The target is a Nudix hydrolase domain-containing protein from Auricularia subglabra.

Target sequence: MPDTRRPVEQAVRHTVLSHRVLDEGELSCADVVYHVGAVIWHPESKLFLLFITRKGPYKLPTQSVEGNLIPSLADPVAFVAQETGHHITPVRLRKFERLYTNATAKSNDDVKLVAVTSSESTEPFKVTVNTLCDTEGTHWGQSRQVVTMWFAGTIIDPDAPAVTPAKPTASTVRVGHLLPANYVLKYLSDRGYVGEQEYSVMEGFIKLWNLTYPDNRIRSRDLPSFALDNINTVLFQ

Starting nanobody, numbered sequentially along the chain: QVQLVESGGGLVQPGRSLRLSCAASGYDISGAYSAWYRQAPGKQRELVASIVDPSYIKYADSVKGRFTISRDNGKNTVYLQMNSLKPEDTAVYYCNVNGPTYWGQGTQVTVSS

Computed backbone of the complex, before any changes:
């Protein structure tokens, strides 16, 4: 008697920002690490907040939620406020909706619409997965997935803070720097493969911010020219 | 406590040059966003020049080719070299570091014959 089990072949369903469909499976909770990530924007000065240690590089704010999952999801940008002294409020964004690829379509003209929700929420606007493989050439063996849920916030303090954002005193101590949008996008782009996920997160935020707050958009003059086509042309109802 | 102290302003004739300095204390400006703004009477404050590092230097269109921003991390100081000054450059010039965070008190630049 032949084994007649076989995979179901279906049209791929995803948003334009998803590029992968994973097979079904199970992972031990020990093999997955959850992070929250934050894109923190100051609209008045047109600056983003990135963290840096003494050795660099600049990185988008992230924090492990180990042992602290529920509080971290309830206030996912709080760690940035705590570490920098800025007053930060969660940002409500419209979100990309799932689009179906038309399985009967004969050309790309029949397929792609990018839809956004009509309502706004503070839920994650992007999820990234970073798979850490075995550590050939290092002293640490790591083979696990890091799942990051990305949230948005704005700085709302007119005079806060600014408690001494001094140079980092050690490689594990990080400080927040406010940086222009075009600097950040170019910086992440210049890092090649290691910067790709963070670049995609920034791009996703900028698209959704401009769709949600068209009267306060991040304008073309504040962005690098290589980013404009993608940021400006992905807009639907 | 963080202080930004501007110097180098004054009264000059059109076509002359000035160099503004902004000395920071209590904050290390290496790698941080630094900028010069100006505000003429009755006008809104406008960005003149900004710097993060040698790969990021920006100028307002009205000053391109005439003004140069630079930074000496060893002296913890930001500079604005202003050449070919025009009467429309008359304003109070402010040093700004780390976005909304730190501002100097301003230095007056007056360009008149």
């Amino acid at each position: 008697m032949p084994d007649t089990r076989r995979p179901v072949e279906q049209a791929v369903r995803h948003t334009v920002l998803s590029h992968r469909v994973l097979d079904e499976g199970e992972l031990s909770c020990a093999d997955v690490v959850y992070h929250v990530g934050a894109v923190i924007w100051h609209p008045e000065s047109k600056l983003f907040l990135l963290f840096i240690t003494r050795k660099g590089p600049y990185k988008l704010p992230t924090q492990s939620v180990e042992g602290n999952l529920i509080p971290s999801l309830a206030d996912p940008v709080a760690f940035v406020a705590q570490e920098t002294g800025h007053h930060i409020t969660p940002v409500r964004l419209r979100k990309f909706e799932r689009l179906y690829t038309n399985a009967t379509a004969k050309s790309n003209d029949d397929v792609k619409l990018v839809a956004v929700t009509s309502s706004e929420s503070t839920e994650p606007f992007k999820v990234t997965v970073n798979t850490l493989c075995d550590t050939e050439g290092t002293h640490w063996g790591q083979s696990r997935q890091v799942v990051t849920m990305w949230f948005a916030g704005t700085i709302i303090d007119p005079d806060a803070p600014a408690v001494t954002p001094a140079k980092p005193t050690a490689s594990t101590v990080r400080v927040g720097h406010l940086l222009p949008a075009n600097y950040v996008l170019k910086y992440l782009s210049d890092r090649g493969y290691v910067g790709e996920q963070e670049y995609s997160v920034m791009e996703g935020f900028i698209k959704l911010w401009n769709l949600t707050y068209p009267d306060n958009r991040i304008r073309s003059r504040d962005l690098p020219s290589f980013a404009l086509d993608n940021i400006n042309t992905v807009l639907f109802q | 406590q963080v202080q930004l102290v501007e110097s180098g302003g004054g009264l000059v004739q059109p076509g002359r040059s000035l160099r503004l300095s902004c000395a920071a204390s209590g904050y290390d400006i290496s790698g941080a966003y630094s900028a010069w703004y100006r505000q003429a009477p009755g006008k809104q404050r406008e960005l003149v020049a900004s710097i993060v590092d040698p790969s990021y230097i920006k100028y307002a269109d009205s000053v391109k080719g005439r003004f140069t921003i630079s930074r000496d991390n060893g002296k913890n100081t930001v500079y604005l070299q202003m050449n070919s000054l025009k009467p429309e450059d008359t304003a109070v010039y402010y040093c700004n570091v780390n976005g909304p965070t730190y501002w100097g008190q301003g230095t007056q630049v007056t360009v008149s014959s």

All structures, and all verdicts on whether a substitution helps, hurts or leaves binding alone, are computed rather than measured.

Given D28E/V52A, the nanobody's predicted binding drops sharply. In the starting design, D28 in CDR1 rests against the target's K167, while V52 in CDR2 sits on a hydrophobic patch formed by target residues L179, P180 and Y183. Glutamate keeps the charge but reaches farther, and alanine offers the patch less surface. The variant cannot be placed reliably on the target, and either substitution could be responsible. Neither is kept.

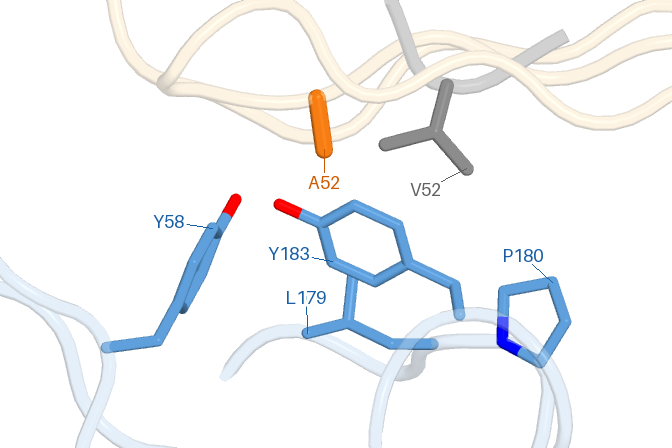
V52A near target residues Y58, L179, P180 and Y183, with the old side chain in gray, the new one in orange and the target's residues in blue. Throughout, dashed lines are the polar contacts of just the one model drawn; a bond that most other predictions lack is treated as absent in the text.

S30G, applied to the starting design, yields a binder predicted to be about equivalent. This CDR1 position only grazes the target's H177, whether it holds serine or glycine, so the hydroxyl seems to contribute little. The starting design remains the best design so far.

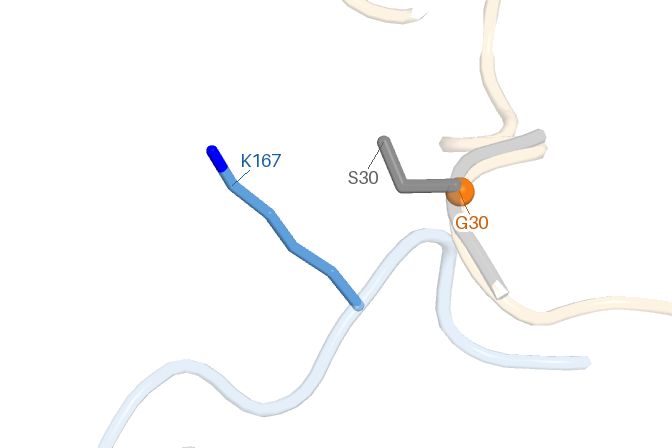
S30G, shown with the target's K167.

Next comes N98E/T101V in CDR3, and its modelled binding is far weaker. The binder's N98 normally hydrogen-bonds to the backbone of target L178, and T101 touches target A162. Glutamate lacks asparagine's ability to donate a hydrogen bond, while valine swaps threonine's hydroxyl for a methyl. With no dependable structure of the complex, their effects cannot be separated, and both are dropped.

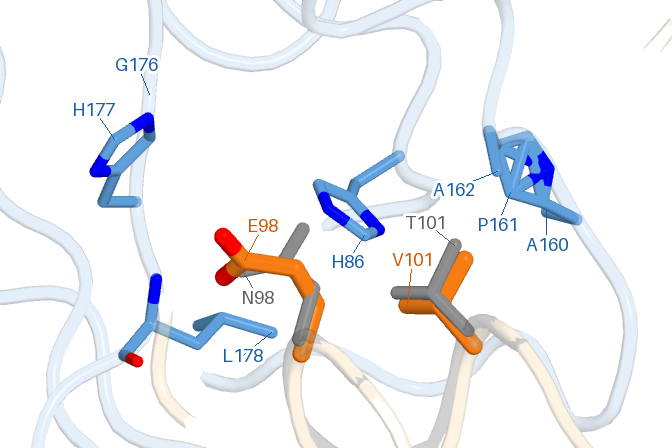
N98E/T101V laid onto the earlier design's pose, with target residues including H86, A162, G176 and L178.

Y27W should raise affinity for the target, according to the calculation. Tyrosine at this CDR1 position hardly reaches the target's H177, whereas tryptophan lies against both V175 and H177. The binder's A32 and N98 also gain contact with H177. The broader indole ring plausibly covers this target strand better and helps the nearby loops settle against it. W27 is carried forward in the new best design so far.

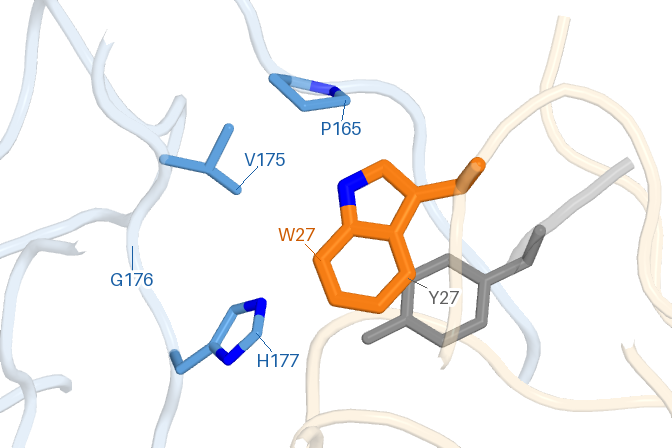
Y27W beside target residues P165, V175, G176 and H177.

On that background, the substitution T101H brings a decline in predicted binding. In the best design so far, T101 hydrogen-bonds to H86 in a target loop. Histidine leans on target P158 instead, and its CDR3 neighbors lose ground: N98 gives up a hydrogen bond to the backbone of target G176, and P100 parts from target L178. Accommodating the ring may nudge CDR3 off the strand. Threonine stays.

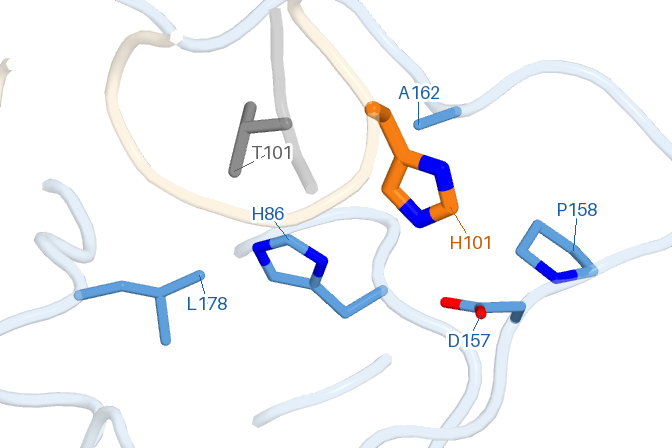
T101H among target residues H86, D157, P158, A162 and L178.

The D53L/T101L variant's computed affinity falls steeply. D53 in CDR2 both touches and hydrogen-bonds to the target's Y183, and T101 has its bond to target H86. Leucine side chains can make neither bond, and no convincing bound arrangement emerges. This design alone cannot show which loss matters more, and it is set aside.

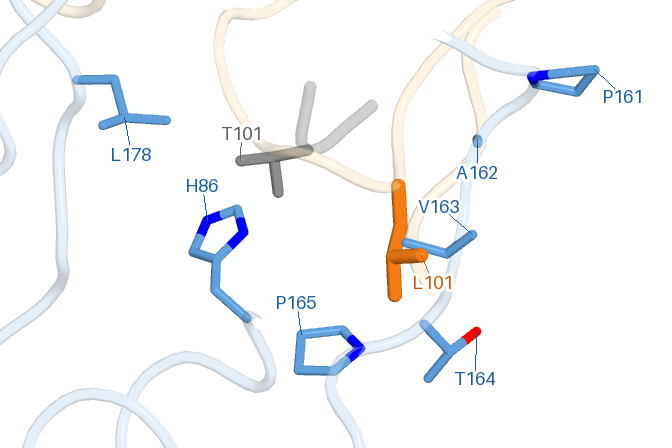
T101L laid onto the earlier design's pose, near target residues including H86, A162 and L178.

With V52A as the only new substitution, predicted binding drops far below that of the best design so far. Valine's branched side chain contacts the target's L179, P180 and Y183, and with alanine the nanobody has no well-defined position on the target. Filling this hydrophobic patch appears essential, which could also account for the earlier D28E/V52A result. Valine is retained.

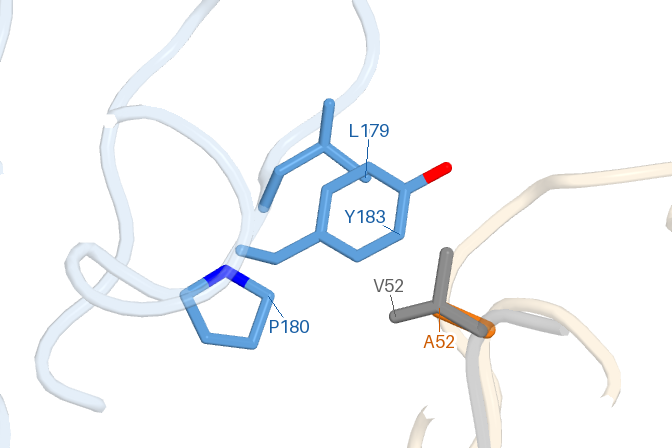
V52A superimposed on the earlier design's pose, with target residues L179, P180 and Y183.

T101L by itself yields a binder expected to match the best design so far. Leucine trades the hydrogen bond to target H86 for nonpolar contact with H86 and A162. Next door, the binder's P100 leaves target L178 and picks up I155 and D157. These gains and losses seem to cancel, and the substitution is not adopted. The result does point to D53L as the likelier problem in D53L/T101L.

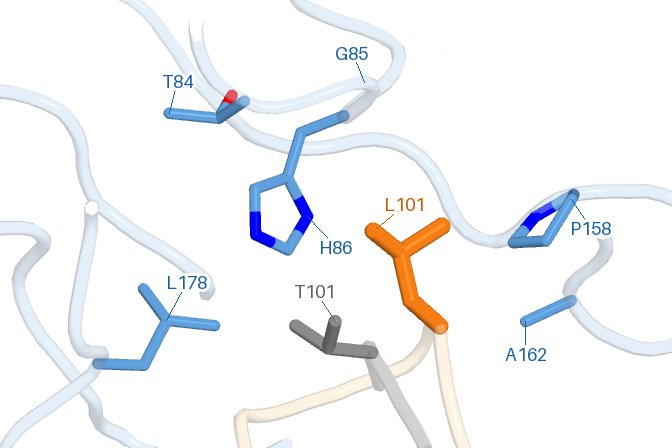
T101L with target residues including H86, P158, A162 and L178.

For S30N/N98L, modelled binding is much weaker than that of the best design so far. The binder's S30 only skims target H177, but N98 rests on that residue and hydrogen-bonds to the backbone on either side, at G176 and L178. Leucine is similar in size but has no amide to make those bonds. That makes N98L the main suspect, although it is not tested alone and the variant gives no trustworthy complex. Neither substitution goes forward.

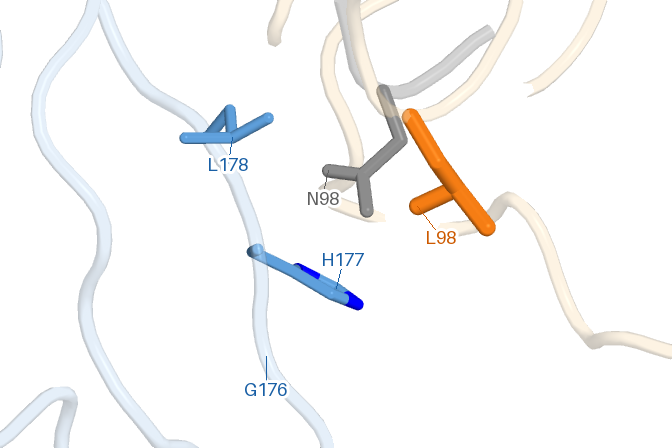
N98L laid onto the earlier design's pose, alongside target residues G176, H177 and L178.

T101R is predicted to lower affinity substantially. Arginine gives up threonine's hydrogen bond to target H86, bonds to the backbone of G85 instead, and lies along P161 and A162. The binder's Y56 also gains contact with target N182. These contacts do not explain such a large loss, though a long, positively charged side chain may simply suit the site poorly. Threonine stays again.

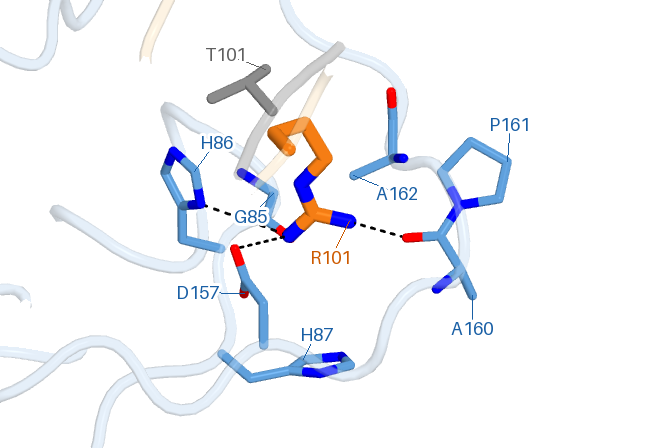
T101R near target residues including G85, H86, P161 and A162.

Two substitutions are made in CDR1, G31Y/Y33K, and the computed outcome is a severe decline in binding. The backbone of G31 ordinarily hydrogen-bonds to the target's Y58, while Y33 covers target L47 and P180. A bulky residue replacing glycine could distort the loop, and lysine puts a charge where an aromatic ring met nonpolar surface. The variant's placement is too uncertain to check either idea, and it is discarded.

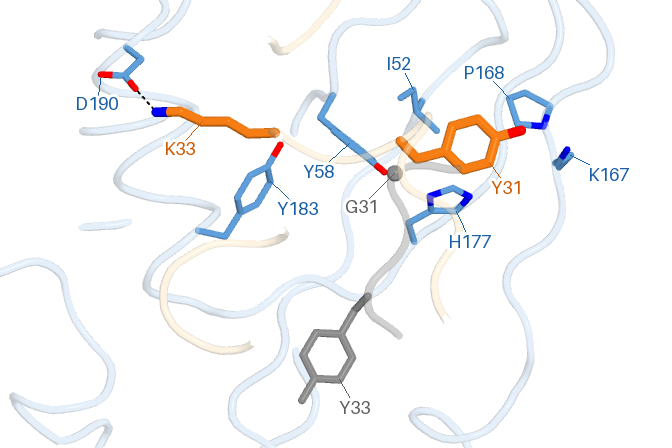
G31Y/Y33K with target residues including Y58, K167, H177 and Y183.

The S55I variant's predicted affinity decreases greatly. Serine at this CDR2 position makes only glancing contact with the target's Y183, and isoleucine finds no consistent partner, although the binder's Y56 gains a hydrogen bond to target N182. The contacts leave the drop unexplained. One possibility is that a bulky, beta-branched residue fits the loop's shape badly. Serine is kept.

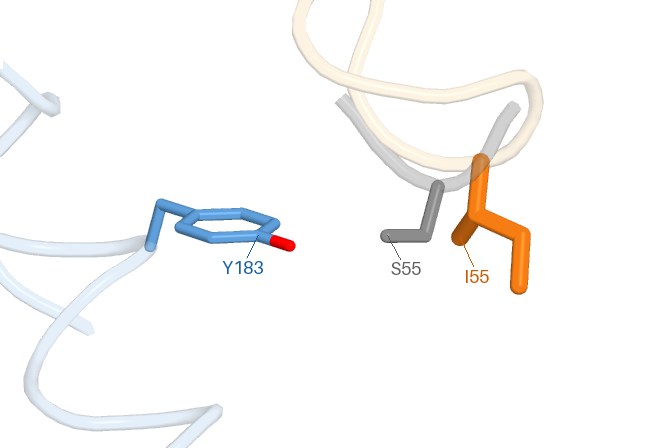
S55I and the target's Y183.

Given V52Y, expected binding drops heavily. Tyrosine puts a large ring where valine meets the target's L179, P180 and Y183, and no reliable binding mode is found. Taken with V52A, this suggests a site with a limited size range, where alanine is too small and tyrosine too bulky. The best design so far is unchanged.

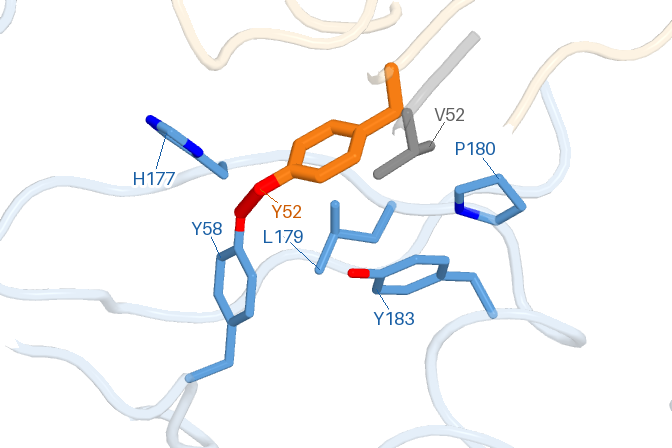
V52Y among target residues Y58, H177, L179, P180 and Y183.

S30Y/Y33V yields a looser binder in the prediction. Position 30 still only brushes the target's H177, even as tyrosine. At position 33, the ring that lay against target L47 and P180 gives way to a valine that scarcely reaches them, or L178 and L179. The shorter reach is the likelier cause, though the pair does not isolate it. Both substitutions are left behind.

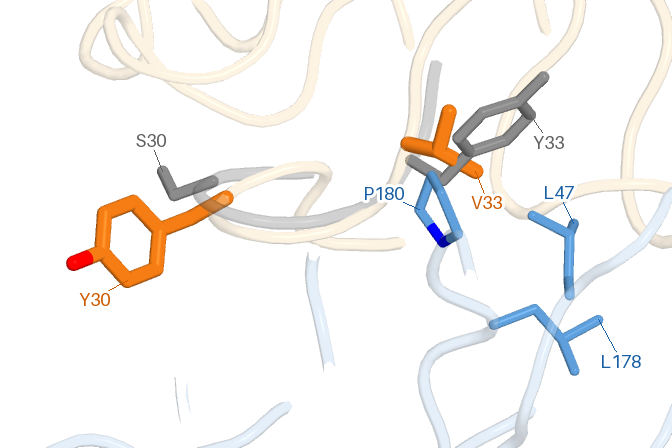
S30Y/Y33V with target residues L47, L178 and P180.

For Y33Q/T101R, modelled binding is far weaker than that of the best design so far. Glutamine puts a flexible, polar side chain where the ring covered target L47 and P180, and arginine replaces the threonine that bonds to target H86. No credible complex results. Since T101R alone already brings a large predicted loss, the share owed to Y33Q is unknown. Neither is kept.

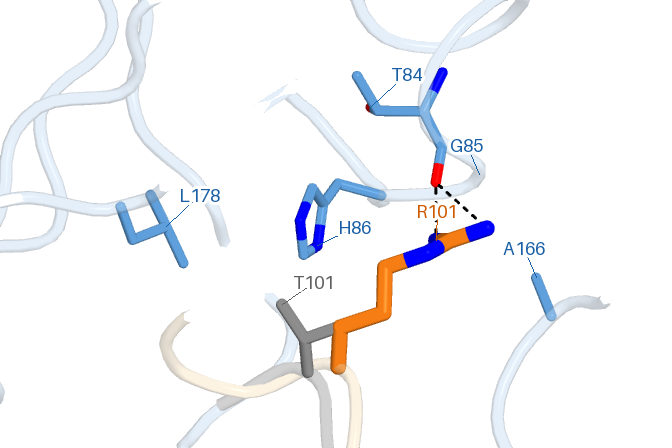
T101R with target residues T84, G85, H86, A166 and L178.

V52I/P100I is predicted to raise affinity above that of the best design so far. The binder's I52 keeps valine's contacts with target L179, P180 and Y183, offering the same branched, nonpolar character with an extra carbon. In CDR3, I100 retains proline's contacts with target H42 and L178 and also reaches P158, while the binder's A32 loses touch with target H177. Fuller hydrophobic packing at either site could explain the gain, and both substitutions are kept.

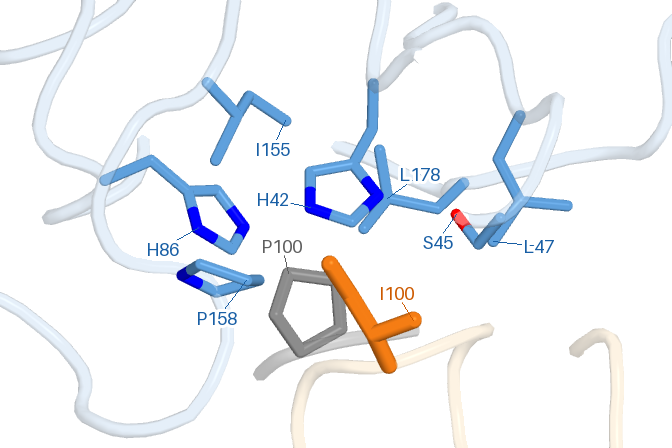
P100I among target residues including H42, L47, P158 and L178.

The best design overall carries Y27W/V52I/P100I. It is predicted to bind far better than the starting nanobody, and its interface is modelled with confidence.

Final sequence: QVQLVESGGGLVQPGRSLRLSCAASGWDISGAYSAWYRQAPGKQRELVASIIDPSYIKYADSVKGRFTISRDNGKNTVYLQMNSLKPEDTAVYYCNVNGITYWGQGTQVTVSS

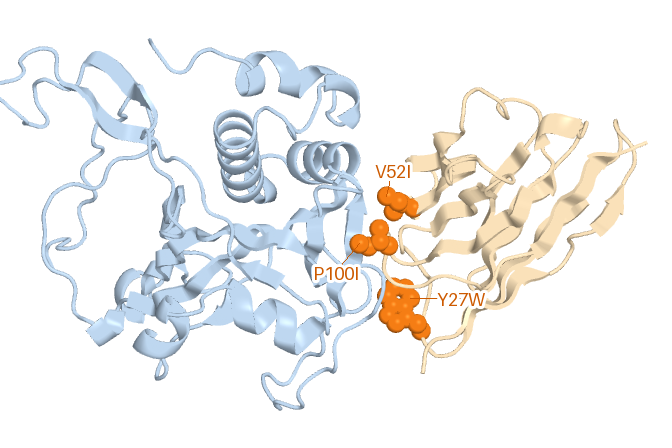
The whole final complex, with the target in pale blue, the binder in pale orange and the side chains of Y27W, V52I and P100I as orange spheres.

The predictions favor a binder that covers the target's strand from V175 to P180, and the helix residue Y183, with well-fitted nonpolar side chains. That means tryptophan at binder position 27, against target V175 and H177, and a medium-sized, branched hydrophobic residue at 52, on target L179, P180 and Y183. Isoleucines at 52 and 100 are favored as a pair, with the latter meeting target H42, P158 and L178. The binder's Y33 seems to need its ring to cover target L47 and P180, and its Y56, never varied, adds a second ring on P180.

Around that core, the predictions favor preserving the hydrogen bonds from the binder's N98 to the backbone of target G176 and L178, from D53 to target Y183, and from the G31 backbone to target Y58, although these positions, like 33, are only changed in paired substitutions. Binder position 30 tolerates serine or glycine, and 101 tolerates threonine or leucine. The clearest things to avoid are alanine or tyrosine at 52, isoleucine at 55, and histidine or especially arginine at 101.